Client: The target is an Asp23/Gls24 family envelope stress response protein from Bacillota: MKEFVGGSCYVANEVIDTVIAQAAAKVEGVSQVRGYDAKNGRLKSHYDKLIQTESQDGHLITALTLSVSRDAVIKDVVYQAQVAIKEEVESMFGLVCDRVDVVVI

My starting antibody Fv is: VH: QVQLQESGPGLVQPSQSLSITCTVSGFSLKDNDVHWVRQSPGKGLEWLGVIQSDGDTDYNAAFISRLSISKDNSKSQVFFKMNSLQTNDTAIYFCVRDNSNKPTLDYWGQGTLVTVSA VL: DVLMTQTPLSLPVSLGDQASISCRSSQTWLLGFLLQYGEWYLQKPGQSPKLLIYKASNLDSGVPDRFSGSGSGTDFTLKISRVEAADLGVYYCFQNFLYPMTFGGGTKLEIK

Structure prediction before any mutation:
């Protein structure tokens, strides 16, 4: 269970991870977010081995695995995914996103 | 016009495997997902898993060690196999279409009763 | 897993009555995501479940307009303005937002 800094709102880990996956999936050049069913907007049953998020005291780190479109520049796509995830998590949940680790396949 | 029909064995002995074939018509397995759901007196309706249009699968964690879902797009058939049945696996088993235009389980097969007893 | 809790478990009515069935999700969604994916099914005796309502409030094709659905946060409600004999059976709520997808325990709508 995750908490907002300076408030009392309990958000399930699955909600935060869904937002992370959605943010990454919307980035141009990301073809797949592993553990995420982008067609239907759902986390897969085994997603917790593929999207790994930890938070403590209003701070969050996350790690995920992406595939990138054939013609995209990998470094640019990864950077945009990290930015998109950080911005969305901070704006929606009031958390501080310290690190987004990305594995490309 | 959309139809799904399950064909299964009816009676299964404990520890045996269950195989059910879902034959579909009125839609393409290349464009639609098919889910499996069972209904039992003890647990009500339980979602078991899905095979997606692209062939990817996802299973309920409670069943993942003994459940396999596959399909043949050209035959319009989805295959459900579950190993190591016990008496509490007695249920009606359904295949269900996921309508990709409204992500819902909109068309259900008639269901096939599977009884697990000696 | 998301727990879907239905109330009441049994709802005895007279034909023509208004009926109301509630479902509560164990998940809280700050952005209303669950509201977009909540569904209701009716299962008549000897039949498969049939979709009535999707995305909390949209009637499936062919469902009479005496049915309505609404939802706020974790709570979803199905209402029938005037119960007919064809409406008797077991109603299930369902969430399809997260795997594993989960059903409520059912509410039996039956004659007093």
């Amino acid at each position: 269970m995750k908490e907002f800094v300076g408030g009392s709102c309990y958000v399930a880990n699955e909600v935060i991870d869904t937002v992370i996956a959605q943010a990454a999936a919307k980035v141009e050049g990301v073809s797949q977010v592993r553990g995420y069913d982008a067609k239907n907007g759902r986390l897969k049953s085994h997603y917790d081995k593929l999207i790994q998020t930890e938070s403590q005291d209003g701070h969050l780190i996350t790690a995920l695995t992406l595939s990138v479109s054939r013609d995209a520049v990998i470094k640019d796509v990864v950077y945009q995914a990290q930015v998109a995830i950080k911005e969305e998590v901070e704006s929606m949940f009031g958390l501080v996103c310290d690190r987004v680790d990305v594995v490309v396949i | 016009q959309v139809q799904l029909q399950e064909s299964g064995p009816g009676l299964v002995q404990p520890s045996q495997s269950l195989s059910i074939t879902c034959t579909v018509s009125g839609f393409s397995l290349k464009d639609n997902d098919v889910h499996w759901v069972r209904q039992s007196p003890g647990k009500g309706l339980e979602w078991l898993g899905v095979i997606q249009s692209d062939g990817d699968t996802d299973y309920n964690a409670a069943f993942i060690s003994r459940l396999s879902i596959s399909k043949d797009n050209s035959k319009s058939q989805v295959f459900f196999k579950m190993n190591s049945l016990q008496t509490n696996d007695t249920a009606i088993y359904f295949c269900v279409r996921d309508n990709s235009n409204k992500p819902t389980l909109d068309y259900w097969g008639q269901g096939t009763l599977v009884t697990v007893s000696a | 897993d998301v727990l879907m809790t239905q109330t009441p478990l049994s709802l005895p009515v007279s034909l023509g009555d208004q009926a109301s069935i509630s479902c509560r999700s164990s998940q809280t969604w700050l952005l209303g995501f669950l509201l977009q994916y909540g569904e209701w099914y009716l299962q008549k005796p000897g039949q498969s479940p049939k979709l009535l309502i999707y995305k909390a409030s949209n009637l499936d094709s062919g469902v009479p307009d005496r049915f309505s659905g609404s939802g706020s946060g974790t709570d979803f409600t199905l209402k029938i303005s005037r119960v007919e004999a064809a409406d008797l059976g077991v109603y299930y709520c369902f969430q399809n937002f997260l795997y594993p997808m989960t059903f409520g325990g059912g509410t039996k709508l039956e004659i007093k």

Where is the site?

Consultant: It spans the target's loop from Asp37 to His46 and a neighbouring patch including Phe4, Val11, Glu14, Thr18 and Phe93. All structures here are computed, and the binding outcomes are judged from them rather than measured. Numbering is sequential along each chain; antibody residues carry VH or VL, and the rest are the target's.

Client: What about histidine in place of VH Gln52, which hydrogen-bonds to Asp37?

Consultant: It is predicted to diminish binding. No reliable pose emerges, but the rigid ring may fit less easily than the flexible amide.

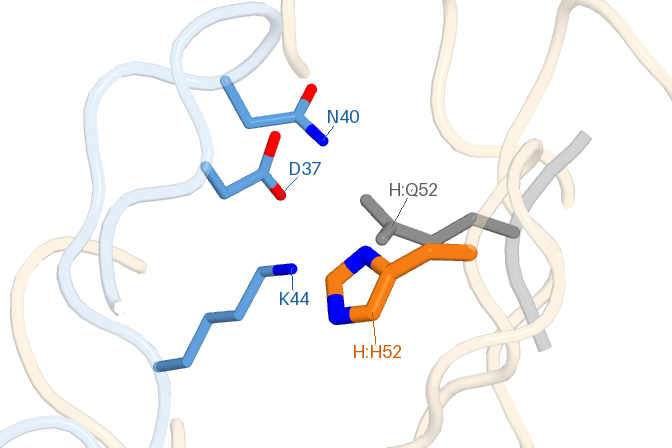
Histidine at VH 52 near Asp37, Asn40 and Lys44, with the old side chain gray, the new orange and target residues blue. In every panel, a dashed line is a polar contact in that particular model; some don't hold up in repeat predictions, and the text doesn't count them.

Client: Glutamine in place of VL Asn96, and asparagine in place of VL Leu98? The first makes a backbone hydrogen bond with Arg42; the second rests against Glu14.

Consultant: The calculation disfavors this candidate and leaves its placement uncertain. Lost nonpolar packing could contribute, though either mutation may be responsible.

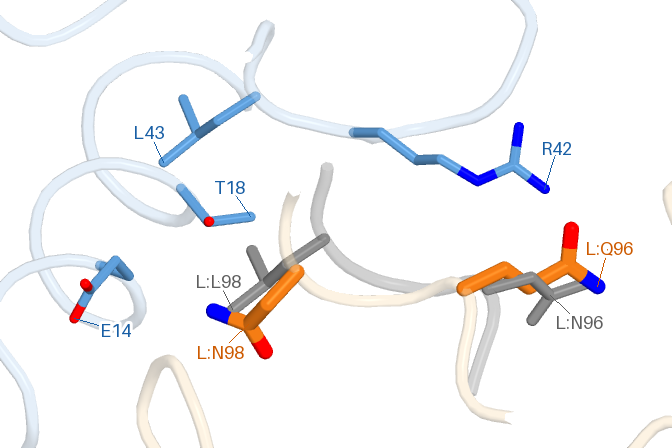
VL Gln96 and VL Asn98 overlaid on the incumbent's pose, near Glu14, Thr18, Arg42 and Leu43.

Client: Tyrosine in place of VL Phe33, with leucine in place of VL Tyr99? The phenylalanine has no stable contact, while VL Tyr99 hydrogen-bonds to Asp37 and lies along Arg42 through Ser45.

Consultant: The modelled interface deteriorates. I suspect leucine cannot replace the broad ring and its hydroxyl, but the pair is never separated.

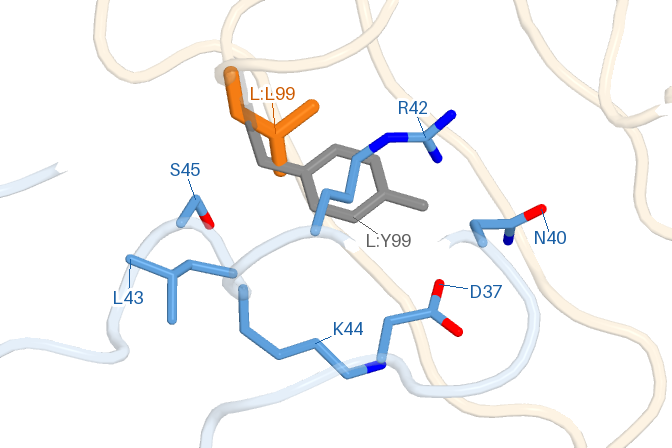
VL Leu99 beside Asp37, Asn40 and Arg42 through Ser45.

Client: Take threonine in place of VH Asp98, with tryptophan, phenylalanine and glutamate in place of VL Tyr99, Pro100 and Met101. The aspartate forms a salt bridge with Arg42, which the tyrosine and methionine also touch; the proline has no lasting contact.

Consultant: This candidate is much less likely to bind, by the model. Disturbing three partners of Arg42 at once is a plausible cause.

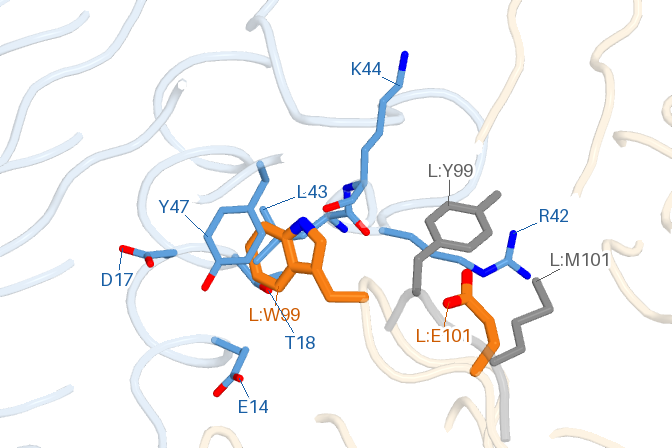
VL Trp99 and VL Glu101 overlaid on the incumbent's pose, near Glu14, Arg42, Leu43 and Lys44.

Client: Arginine in place of VL Leu30, which sits against Val11?

Consultant: That is predicted to impair binding. There is no dependable pose, but a charge probably suits this hydrophobic patch poorly.

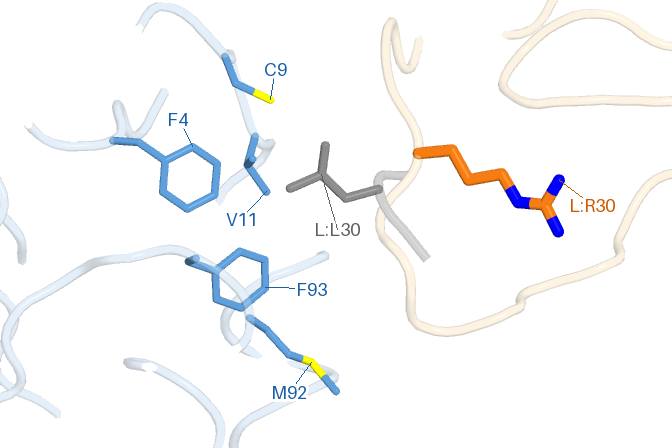
VL Arg30 overlaid on the incumbent's pose, among Phe4, Cys9, Val11, Met92 and Phe93.

Client: Tyrosine in place of VH Asp33, and glutamate in place of VH Asp98? VH Asp33 pairs with Lys39 and hydrogen-bonds to Asn40, close to the like-charged Asp37. VH Asp98 pairs with Arg42.

Consultant: The modelled interface improves, making this the incumbent. VH Tyr33 hydrogen-bonds to Asp37 and packs against it and Asn40. VH Glu98 keeps the Arg42 salt bridge and adds a hydrogen bond to Asn40. Relieved repulsion and longer reach together seem to outweigh losing the Lys39 salt bridge and VH Gln52's bond to Asp37.

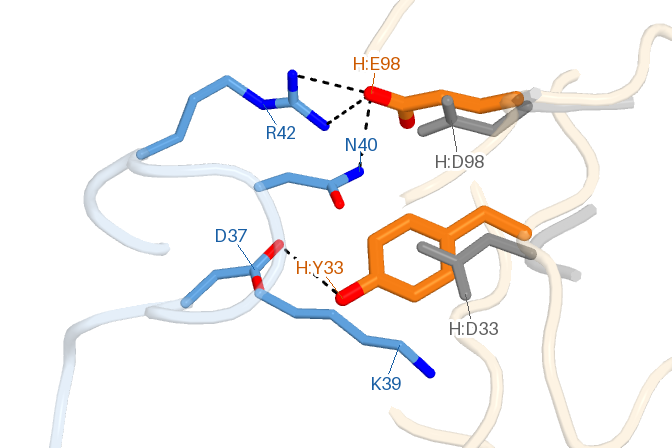
VH Tyr33 and VH Glu98 with Asp37, Lys39, Asn40 and Arg42.

Client: Asparagine in place of that VH Glu98, plus phenylalanine in place of VL Tyr37, which hydrogen-bonds to the Gly41 backbone?

Consultant: The calculation strongly disfavors them. Asparagine is shorter and neutral, so it cannot keep the Arg42 salt bridge. That may matter, although phenylalanine also gives up a hydroxyl.

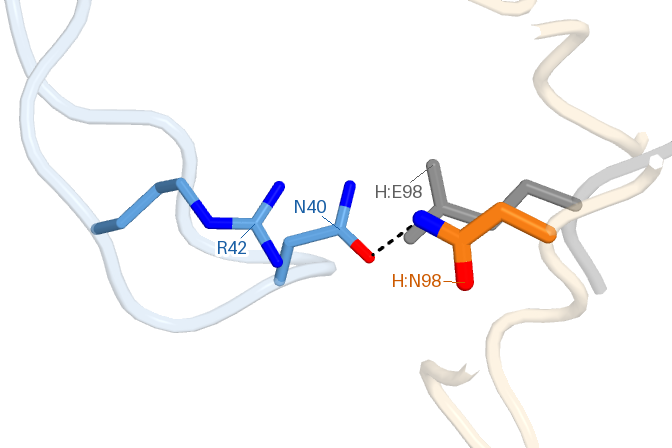
VH Asn98 near Asn40 and Arg42.

Client: Threonine in place of both VH Ser53, which hydrogen-bonds to Lys39, and VH Glu98, the partner of Asn40 and Arg42?

Consultant: Binding is predicted to diminish sharply, with no trustworthy pose. Loss of the acid at VH 98 is a recurring suspect, though it always accompanies other mutations.

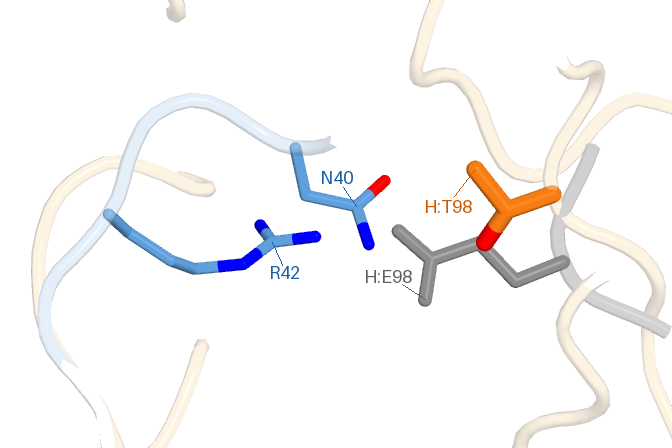
VH Thr98 near Asn40 and Arg42.

Client: Isoleucine alone in place of VH Tyr33, which contacts Asp37 and Asn40?

Consultant: The modelled interface deteriorates greatly. This isolates the tyrosine's importance: a branched aliphatic side chain presumably replaces neither its flat packing surface nor its hydrogen bond.

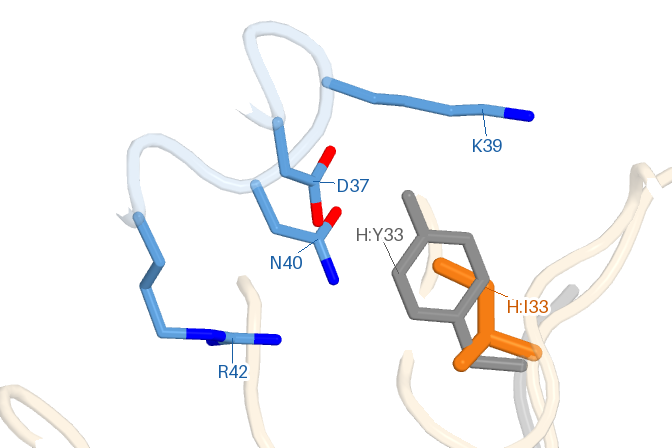
VH Ile33 overlaid on the incumbent's pose, near Asp37, Lys39, Asn40 and Arg42.

Client: Lysine in place of VL Tyr37, with its bond to the Gly41 backbone?

Consultant: Predicted binding is essentially unchanged, and the incumbent stays. Lysine finds no persistent partner, suggesting that the bond is dispensable.

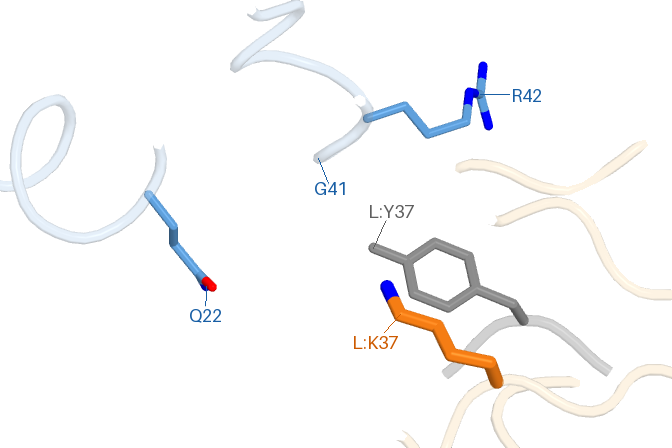
VL Lys37 near Gln22, Gly41 and Arg42.

Client: Phenylalanine in place of both VH Tyr33 and VH Ser100, aspartate in place of VL Asn96, and tyrosine in place of VL Phe97? VH Tyr33 bonds to Asp37; the serine touches Lys39 and bonds to Asn40; the asparagine grazes Arg42; VL Phe97 rests on Thr18.

Consultant: The combination is predicted to impair binding severely. Removing two hydroxyls facing the polar loop could explain it, but no single mutation can be blamed.

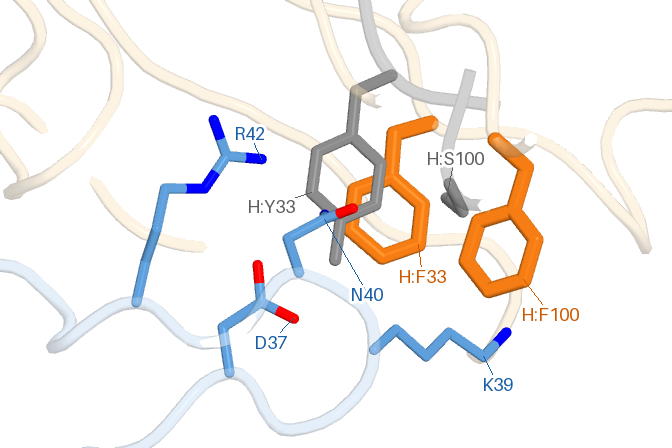
VH Phe33 and VH Phe100 near Asp37, Lys39, Asn40 and Arg42.

Client: Threonine in place of VL Tyr37, the Gly41 partner?

Consultant: The calculation rates it about level with the incumbent, which stays. Threonine makes no regular contact, so the ring appears unnecessary too.

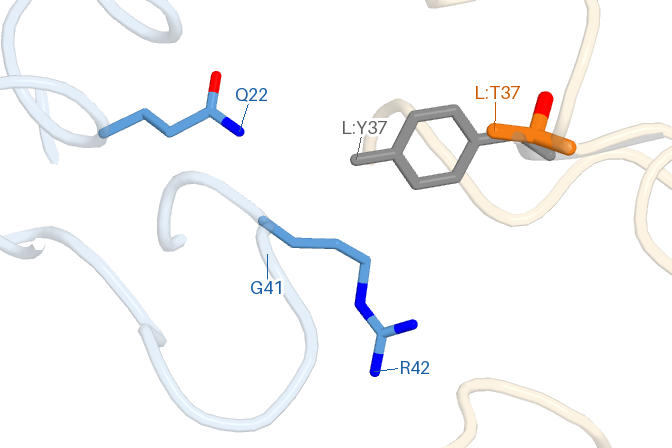
VL Thr37 near Gln22, Gly41 and Arg42.

Client: And arginine in place of that same VL Tyr37?

Consultant: It is predicted to boost binding and becomes the incumbent. VL Arg37 hydrogen-bonds to the Asn40 backbone despite the nearby positive Arg42, and VL Leu98 gains packing against Leu43. Since lysine makes no difference, I infer that the guanidinium's reach and bonding geometry matter more than charge alone.

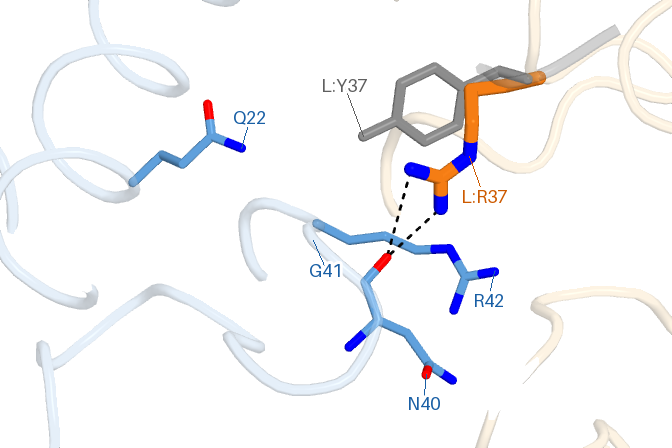
VL Arg37 with Gln22, Asn40, Gly41 and Arg42.

Client: Tyrosine in place of VH Asn32, with methionine, glycine and phenylalanine in place of VL Phe33, Asn96 and Leu98? In order, the old residues have no stable contact, brush Val19, make a backbone bond with Arg42, and lie against Glu14 and Leu43.

Consultant: This candidate is more likely to bind, by the model, and takes over as incumbent. VL Phe98 packs against Glu14 but not Leu43, VL Gly96 only skims Arg42, and the other two hold no steady contact. VH Ser100 regains a hydrogen bond to Asn40, while VL Tyr99 loses its bond to Asp37. These contacts do not clearly explain the gain.

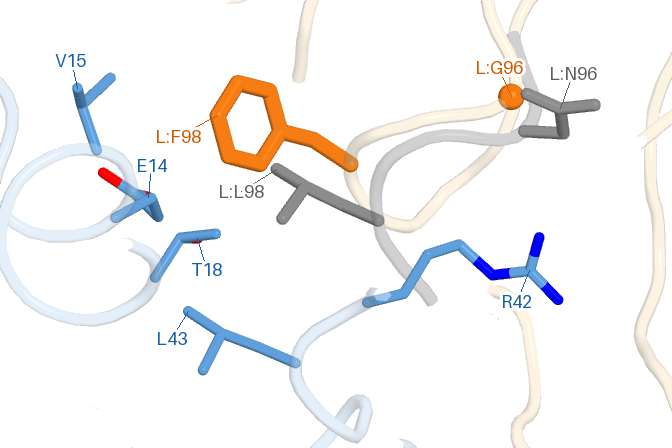
VL Phe98 and VL Gly96 with Glu14, Val15, Thr18, Arg42 and Leu43.

Client: Leucine and aspartate in place of VH Tyr33 and His35, with tyrosine and arginine in place of VL Trp29 and Phe98? VH Tyr33 contacts Asp37, Lys39 and Asn40; the histidine grazes Arg42; the tryptophan meets Phe4; the phenylalanine meets Glu14.

Consultant: The calculation heavily disfavors this set. Losing VH Tyr33 may be enough, judging by isoleucine, though the other mutations could contribute.

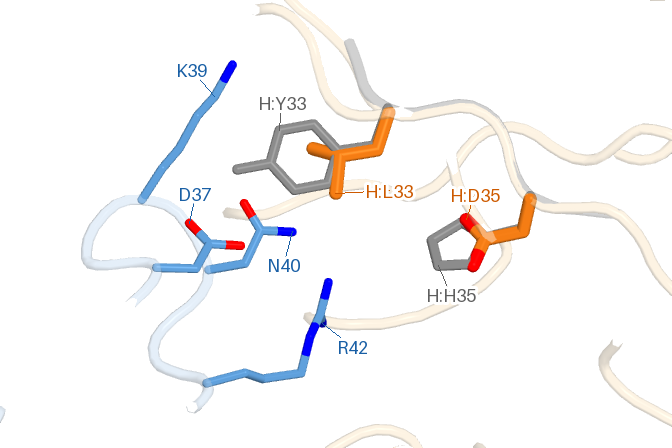
VH Leu33 and VH Asp35 overlaid on the incumbent's pose, near Asp37, Lys39, Asn40 and Arg42.

Client: Aspartate and tryptophan in place of VH Tyr32 and Tyr59, with glutamate and glutamine in place of VL Leu34 and Met101? VH Tyr59 brushes Ser45, the methionine packs against Arg42, and the others lack stable contacts.

Consultant: Binding is predicted to diminish greatly, and the pose is unresolved. Weaker packing around Arg42 or altered loop shapes might contribute, but the cause is unclear.

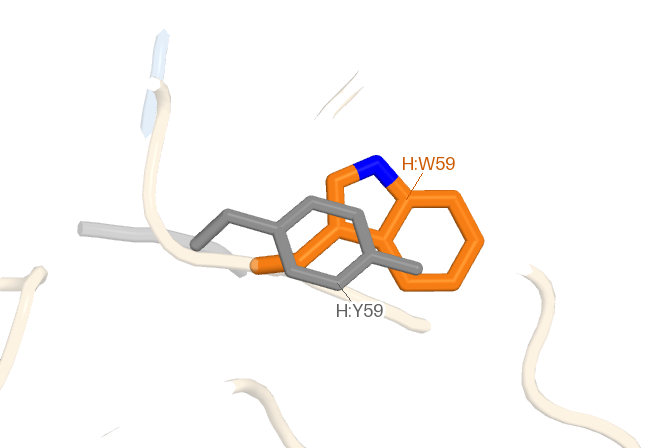
VH Trp59, with no target residue close enough to be drawn.

Client: Which design is best overall?

Consultant: The incumbent carrying VH Tyr32, Tyr33 and Glu98 with VL Met33, Arg37, Gly96 and Phe98. It is predicted to bind far better than the start, with moderate confidence in its interface: VH: QVQLQESGPGLVQPSQSLSITCTVSGFSLKDYYVHWVRQSPGKGLEWLGVIQSDGDTDYNAAFISRLSISKDNSKSQVFFKMNSLQTNDTAIYFCVRENSNKPTLDYWGQGTLVTVSA VL: DVLMTQTPLSLPVSLGDQASISCRSSQTWLLGMLLQRGEWYLQKPGQSPKLLIYKASNLDSGVPDRFSGSGSGTDFTLKISRVEAADLGVYYCFQGFFYPMTFGGGTKLEIK

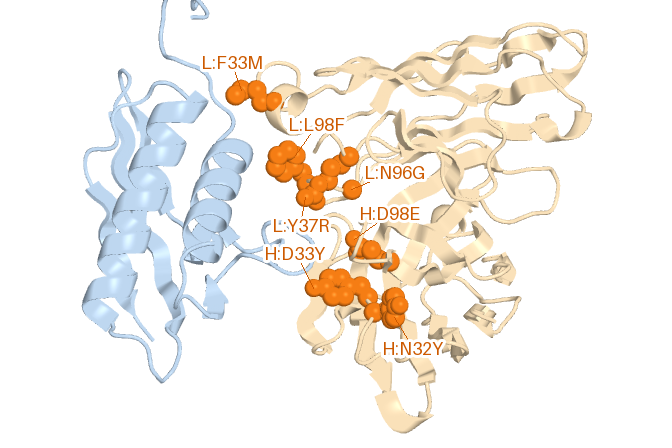
The whole final complex, target pale blue and binder pale orange, with side chains that differ from the start as orange spheres.

Client: What does this target want from a binder?

Consultant: The predictions favor a polar grip on its loop: tyrosine at VH 33 for Asp37, glutamate at VH 98 for Asn40 and Arg42, and arginine at VL 37 for the Asn40 backbone. In the model, VH Asp56 and Asp58 pair with Lys44, VH Ser53 and Ser100 hydrogen-bond to Lys39 and Asn40 respectively, and VL Tyr99 and Met101 pack against Arg42.

The neighbouring patch takes hydrophobic side chains: VL Trp29 on Phe4, VL Leu30 on Val11 and Phe93, VL Phe97 on Thr18, and VL Phe98 on Glu14. The calculations argue against an aliphatic residue at VH 33, arginine at VL 30 and histidine at VH 52. On the evidence of combined mutations only, they also discourage losing the acid at VH 98 or the tyrosine at VL 99.